Client: Which surface of the Streptococcus pneumoniae IS1181 transposase does this nanobody cover?

The target is MSRVRVQIMNQFHRKSHEYKAIKRYWKLIQQDSRKLSDKHFYRPTFRMHLTNKEILDKLLSYSQDLKHHYQLYQLLLFHFQNKEPEKFFELIEDNLKQVHPIFQTVFKTFLKDKENPNYSPQI

The starting nanobody is DVQLVESGGGLVQPGGSLRLSCAASGRTFSTYIMGWFRQAPGKAREFVVAIFTGFTTPDAVSLEGRFTISRDNAKNTVYLQINSLRPEDTAVYYCASSSLVRLDDRIAPGDVNYWGQGTLVTVSS

This is the structural model for those sequences.
Amino acid sequence: MSRVRVQIMNQFHRKSHEYKAIKRYWKLIQQDSRKLSDKHFYRPTFRMHLTNKEILDKLLSYSQDLKHHYQLYQLLLFHFQNKEPEKFFELIEDNLKQVHPIFQTVFKTFLKDKENPNYSPQI
Amino acid sequence: DVQLVESGGGLVQPGGSLRLSCAASGRTFSTYIMGWFRQAPGKAREFVVAIFTGFTTPDAVSLEGRFTISRDNAKNTVYLQINSLRPEDTAVYYCASSSLVRLDDRIAPGDVNYWGQGTLVTVSS
Repeated sequence: MSRVRVQIMNQFHRKSHEYKAIKRYWKLIQQDSRKLSDKHFYRPTFRMHLTNKEILDKLLSYSQDLKHHYQLYQLLLFHFQNKEPEKFFELIEDNLKQVHPIFQTVFKTFLKDKENPNYSPQI
Repeated sequence: DVQLVESGGGLVQPGGSLRLSCAASGRTFSTYIMGWFRQAPGKAREFVVAIFTGFTTPDAVSLEGRFTISRDNAKNTVYLQINSLRPEDTAVYYCASSSLVRLDDRIAPGDVNYWGQGTLVTVSS
């Protein structure tokens, strides 16, 4: 995750709104999307009243690489939490060539560790 | 093992609207992108629009122009709202699904895992 954060934030100038917003709200990207709060709060970063889901939607609009990572991460998290290892690895195998190169390294590690009979993936 | 069933096609007048539905059944959690293709008489099948059907995005995506795709994950269904219909929109509309999550939010025909049977939309006065 930290390599992914660095890669995404390097797409933006350090003083940009997008950089600051992604940096401030990075924890939303790591949360289970099904558990995001729907309560409105004023968000000084955006100068608007927004829910956490609305903040997330704005962040994902800033970068296609971030959006792509988020979608795959949430699907992996879903299959992991539901204890569906066959679907977890099928998702990785089907999408390996389409992910950003830094994610490919992480995915290849998951695939190699699948062959270990004692393996339990951590995401 | 996924079955896709389209509905909602029919005959409409120019300027009218239709809502197409595509219901997925079977092993739906291997279908992470769903979308629509269309094939006009004598032409190749062409991509129209797709939506991510995972757990992470809004239930509807508005497009420029006359087409809106939406989803209802509880029903494993996607919808295509077509407004201001023109005779050029006459085609068989096919639902498609893929397990490949692309950066550009499109489905290439070669990456389609499952096709629906198609539903005919005819636009004539």

Consultant: A helical face, mainly from Gln64 to Gln98, mixing hydrophobic and polar side chains. Numbering is sequential along each chain, without an antibody scheme. All structures and binding effects here are computed and would need testing at the bench.

Client: With the start as the reference, what do T31S, L103I and D105G do together?

Consultant: The binder's Thr31 has no stable contact, Leu103 rests against target Gln64 and His68, and Asp105 forms a salt bridge with target Lys67. The variant is disfavored by the calculation and has no reliable pose. Losing the bridge may matter, but the changes cannot be separated.

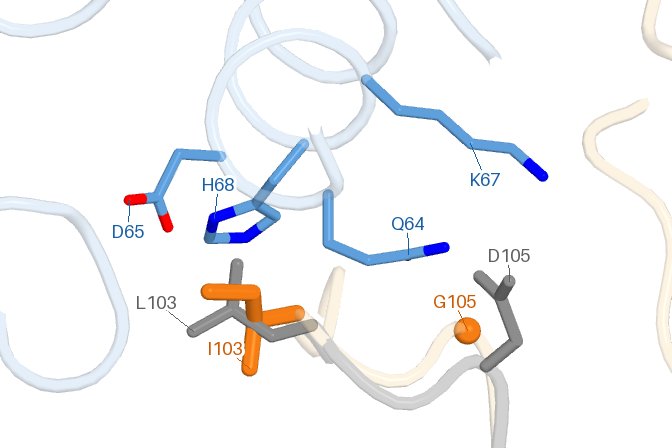
L103I and D105G near target Gln64, Lys67 and His68, with old side chains gray, new ones orange and target residues blue. The close-ups each come from a single predicted structure, whose polar contacts are dashed; some don't hold up in repeat predictions, and the text doesn't count them.

Client: And D105E alone?

Consultant: This lengthens the acid paired with target Lys67. Computed binding goes down, and the placement becomes uncertain. Since the charge is kept, aspartate's shorter reach probably matters.

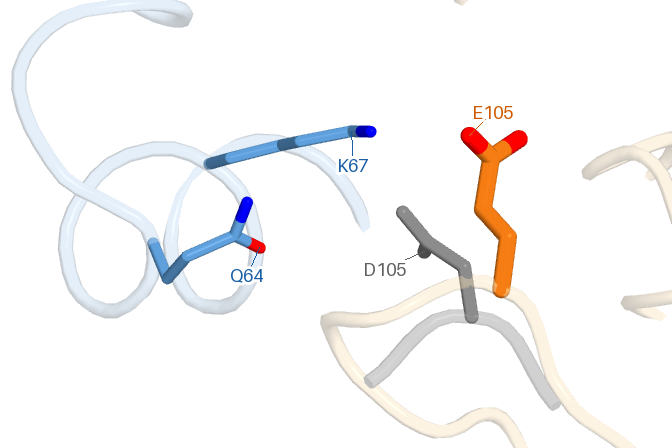
D105E overlaid on the reference pose, by target Gln64 and Lys67.

Client: What about S99N, R102Y and D105W?

Consultant: In CDR3, Ser99 hydrogen-bonds to target Asp94 and, through backbone, Asn95. Arg102 grazes target His68, and Asp105 pairs with Lys67. The predicted effect is negative, with no dependable pose. Disrupted polar contacts could explain it, though no single change can be blamed.

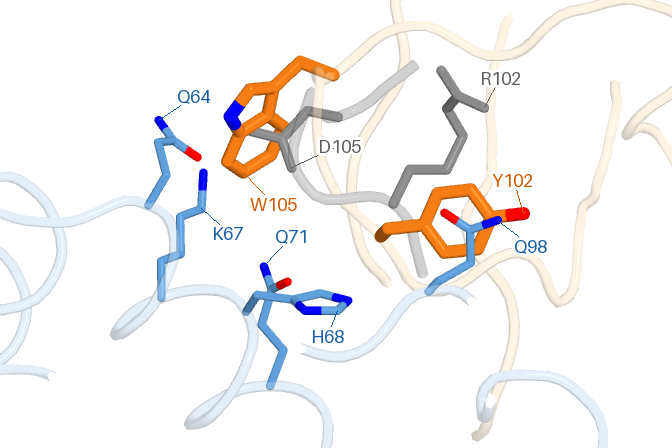
R102Y and D105W overlaid on the reference pose, near target Lys67, His68 and Gln71.

Client: How do F55Y, L100N and V101H fare?

Consultant: The binder's Phe55 contacts target Ser33, Arg34 and Phe78, and Leu100 lies against Asn95 and Gln98. Val101 sits among target His68, Gln71 and Leu72, with backbone hydrogen bonds to His68 and Asn95. The set is predicted to be harmful and leaves the pose unresolved. All three add polarity, perhaps at the expense of packing.

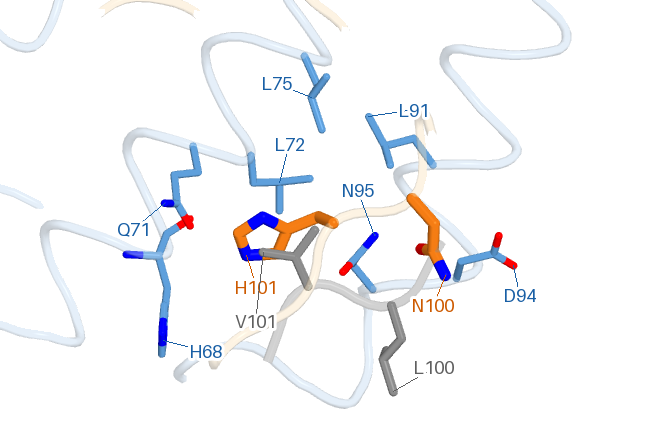
V101H and L100N near target His68, Leu72 and Asn95.

Client: What happens with F52M?

Consultant: Phe52, in CDR2, leans on target Gln71 and Leu75. Methionine is computed to be unfavorable, and no convincing pose emerges. A flexible chain may substitute poorly for the ring in this setting.

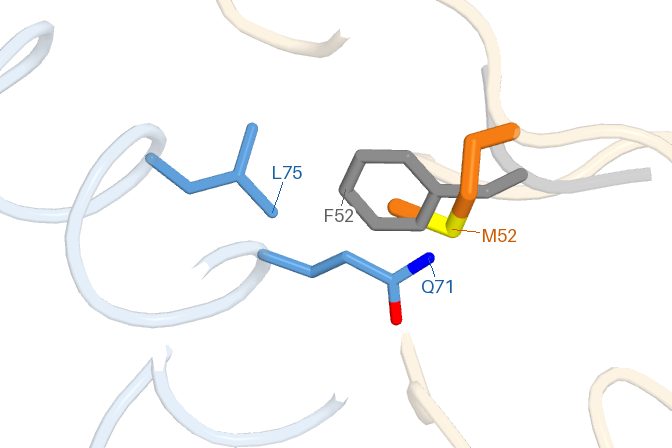
F52M beside target Gln71 and Leu75.

Client: And L103P?

Consultant: The binder's Leu103 touches target Gln64 and His68. Computed binding goes up, so this becomes the reference. Pro103 keeps both contacts and adds packing and a backbone hydrogen bond with target Lys67. Meanwhile, binder Phe55 trades target Phe78 for Tyr70. Proline restricts the backbone and may hold CDR3 in a shape suited to this helix.

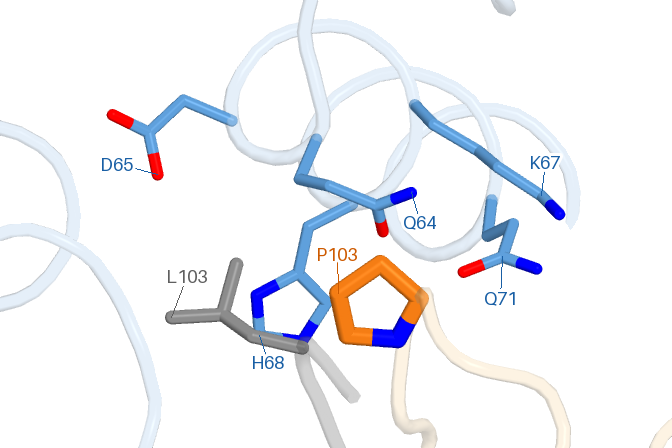
L103P with target Gln64, Lys67 and His68.

Client: What does F52L do on that background?

Consultant: It removes the ring lying against target Gln71 and Leu75. The calculation strongly disfavors it and yields no trustworthy pose. The smaller side chain may leave Leu75 less well covered.

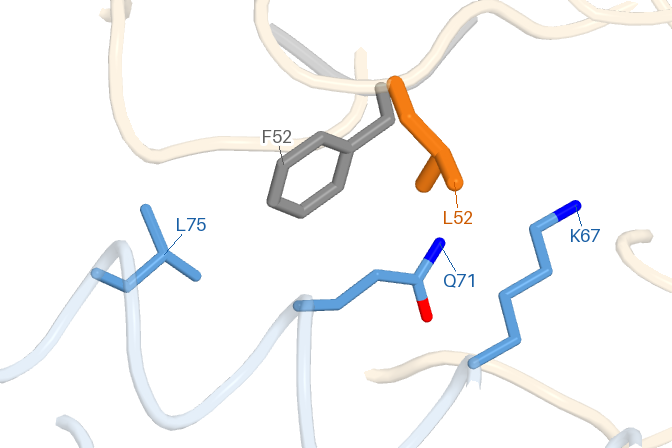
F52L overlaid on the reference pose, near target Gln71 and Leu75.

Client: How about D105S?

Consultant: In this reference, binder Asp105 both pairs with target Lys67 and hydrogen-bonds to Gln71. The predicted effect is negative, and the binder's position is unclear. Serine cannot form a salt bridge, so together with the glutamate result this suggests that both charge and length count.

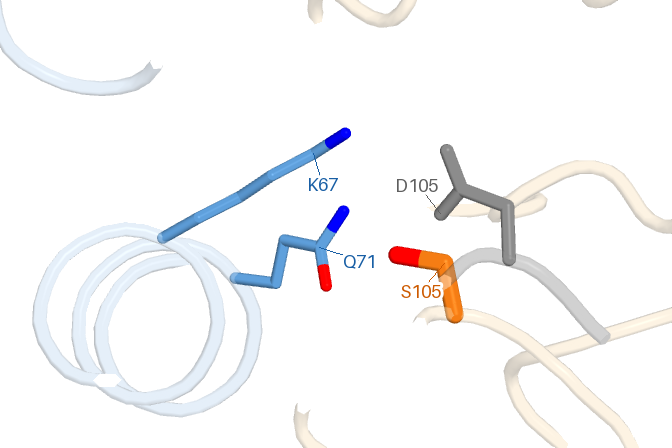
D105S near target Lys67 and Gln71.

Client: What if T31S, F52L and L100R are combined?

Consultant: The binder's Thr31 lacks a lasting contact, Phe52 meets target Gln71 and Leu75, and Leu100 meets Asn95 and Gln98. The combination is favored by the calculation, and all three changes enter the reference. Ser31 still has no regular partner, and Leu52 keeps only target Gln71. Arg100 retains target Gln98 and hydrogen-bonds to the backbone of Asp94, while binder Phe55 swaps Tyr70 for Arg34.

Arginine's long reach is a plausible contributor, but nothing isolates it. Given F52L's result alone, its effect evidently depends on the accompanying changes.

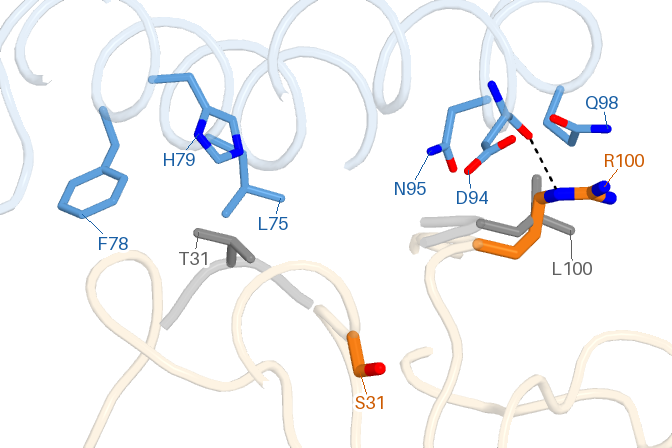
L100R and T31S with target His79, Asp94 and Gln98.

Client: What about R102S?

Consultant: The binder's Arg102 only brushes target His68 and Gln71. The change is predicted to be harmless but no real help, so the reference stays. Ser102 just skims target Gln71, and binder Phe29 loses contact with His79. The arginine apparently contributes little.

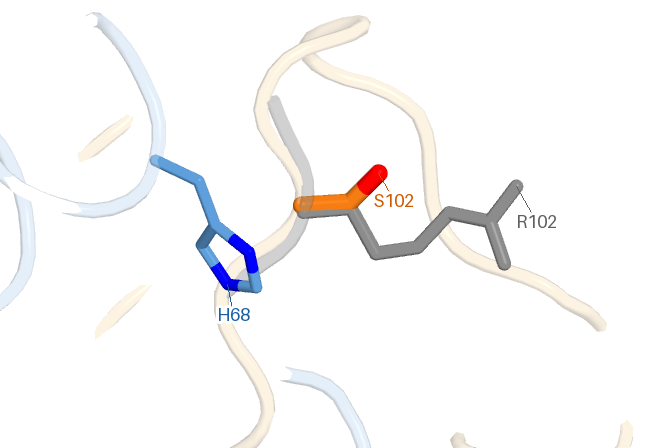
R102S near target His68.

Client: And R100T?

Consultant: The binder's Arg100 reaches the backbone of target Asp94 and rests on Gln98. Computed binding goes down sharply, with no credible pose. Short, branched threonine probably cannot span that distance.

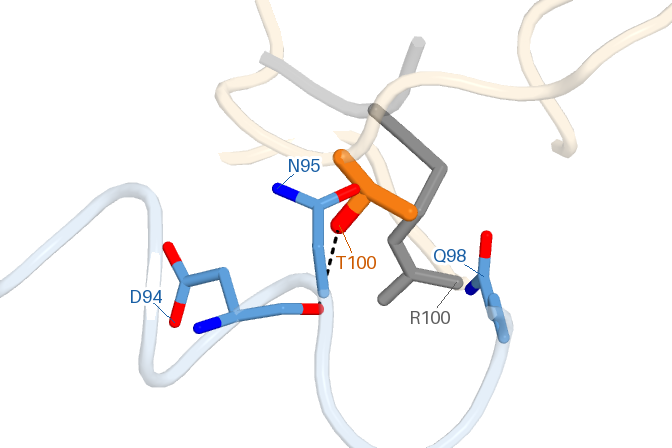
R100T near target Asp94, Asn95 and Gln98.

Client: What does I33T do?

Consultant: Ile33, in CDR1, makes no persistent contact with the target. The change is computed to be favorable and joins the reference. Thr33 makes none either, so the contacts do not explain the gain; an indirect effect on loop shape is possible.

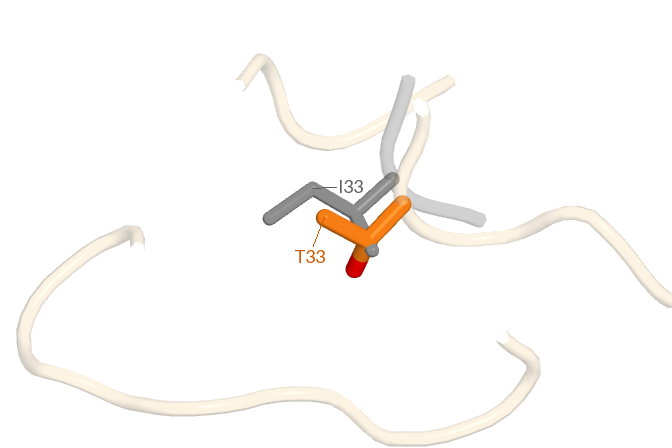
I33T, with no target residue close enough to draw.

Client: How do F55W, S99V and P103V fare together?

Consultant: The binder's Phe55 now nestles among target Arg34, Gln74, Leu75 and Phe78. Ser99 bonds to target Asp94 and Asn95, and Pro103 engages Gln64, Lys67 and His68. The predicted effect is strongly negative, and no firm pose remains. A bulkier ring, a lost hydroxyl or a looser loop could each be responsible.

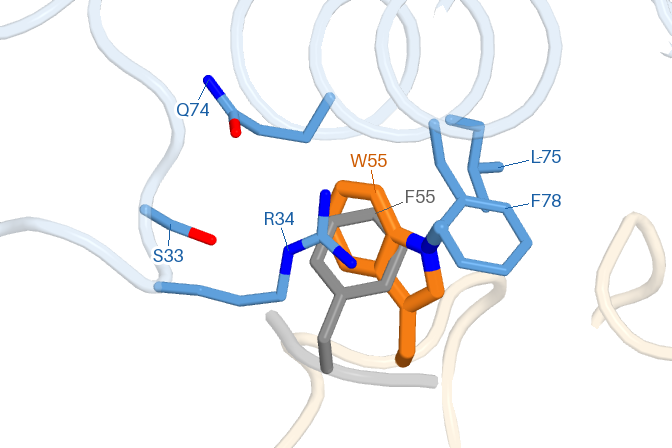
F55W among target Arg34, Gln74, Leu75 and Phe78.

Client: What about Y32D?

Consultant: Tyr32, in CDR1, covers target Leu75 and Leu91 and hydrogen-bonds to His79. Computed binding is essentially unchanged, and the reference keeps tyrosine. Asp32 loses those contacts and sits near the like charge of target Glu90. However, binder Thr28 replaces Phe29 against target Lys87, adding a backbone hydrogen bond, and binder Ser31 reaches Leu75. This rearrangement may offset the losses.

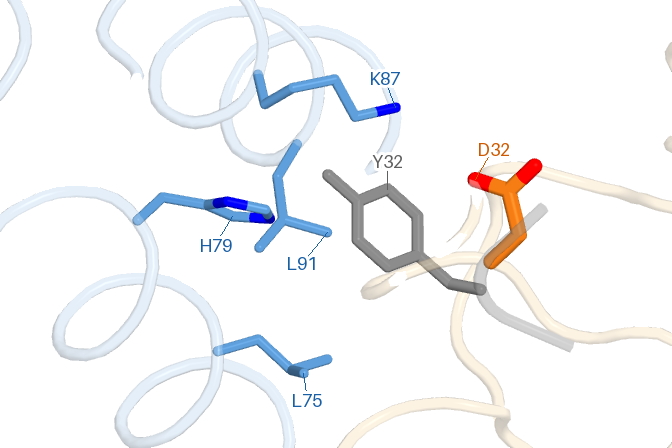
Y32D near target Leu75, His79, Lys87 and Leu91.

Client: And L52I?

Consultant: The binder's Leu52 touches only target Gln71. Isoleucine is disfavored by the calculation, so leucine stays. Ile52 adds target Leu75, and binder Ser30 and Ser31 gain Phe78 and His79, respectively. But binder Tyr32 loses target Leu75 and its bond to His79, and Phe29 loses Lys87. Branching nearer the backbone may nudge CDR1 into a poorer arrangement.

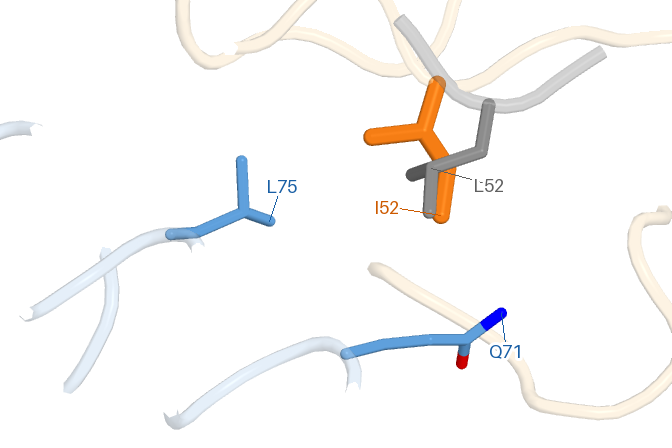
L52I beside target Gln71 and Leu75.

Client: Which design comes out best overall?

Consultant: The one carrying T31S, I33T, F52L, L100R and L103P. Its predicted binding is far better than the start's, with moderate confidence in the modelled interface.

Its sequence is DVQLVESGGGLVQPGGSLRLSCAASGRTFSSYTMGWFRQAPGKAREFVVAILTGFTTPDAVSLEGRFTISRDNAKNTVYLQINSLRPEDTAVYYCASSSRVRPDDRIAPGDVNYWGQGTLVTVSS

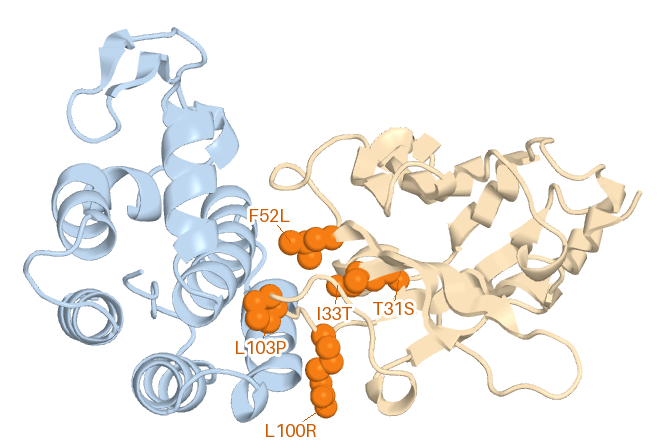
The final complex, with the target pale blue, the binder pale orange and side chains that differ from the start as orange spheres.

Client: So what does this target want from a binder?

Consultant: The predictions favor a CDR3 with Pro103 against target Gln64, Lys67 and His68, a short acid at 105 for Lys67 and Gln71, and long Arg100 reaching Asp94 and Gln98. Small Ser99 and Val101 supply hydrogen bonds around target Asn95, and Phe55 in CDR2 covers Leu75 and Phe78, though these three are never changed alone.

In the binder, leucine at 52 is favored only alongside Ser31 and Arg100, and threonine at 33 is preferred without touching the target. Position 102 tolerates serine. Binder Tyr32 covers target Leu75 and Leu91 yet appears replaceable, and Arg27 pairs with target Glu90. The calculations argue against lengthening or neutralizing the binder's Asp105, shortening Arg100 to threonine, or changing position 52 in isolation.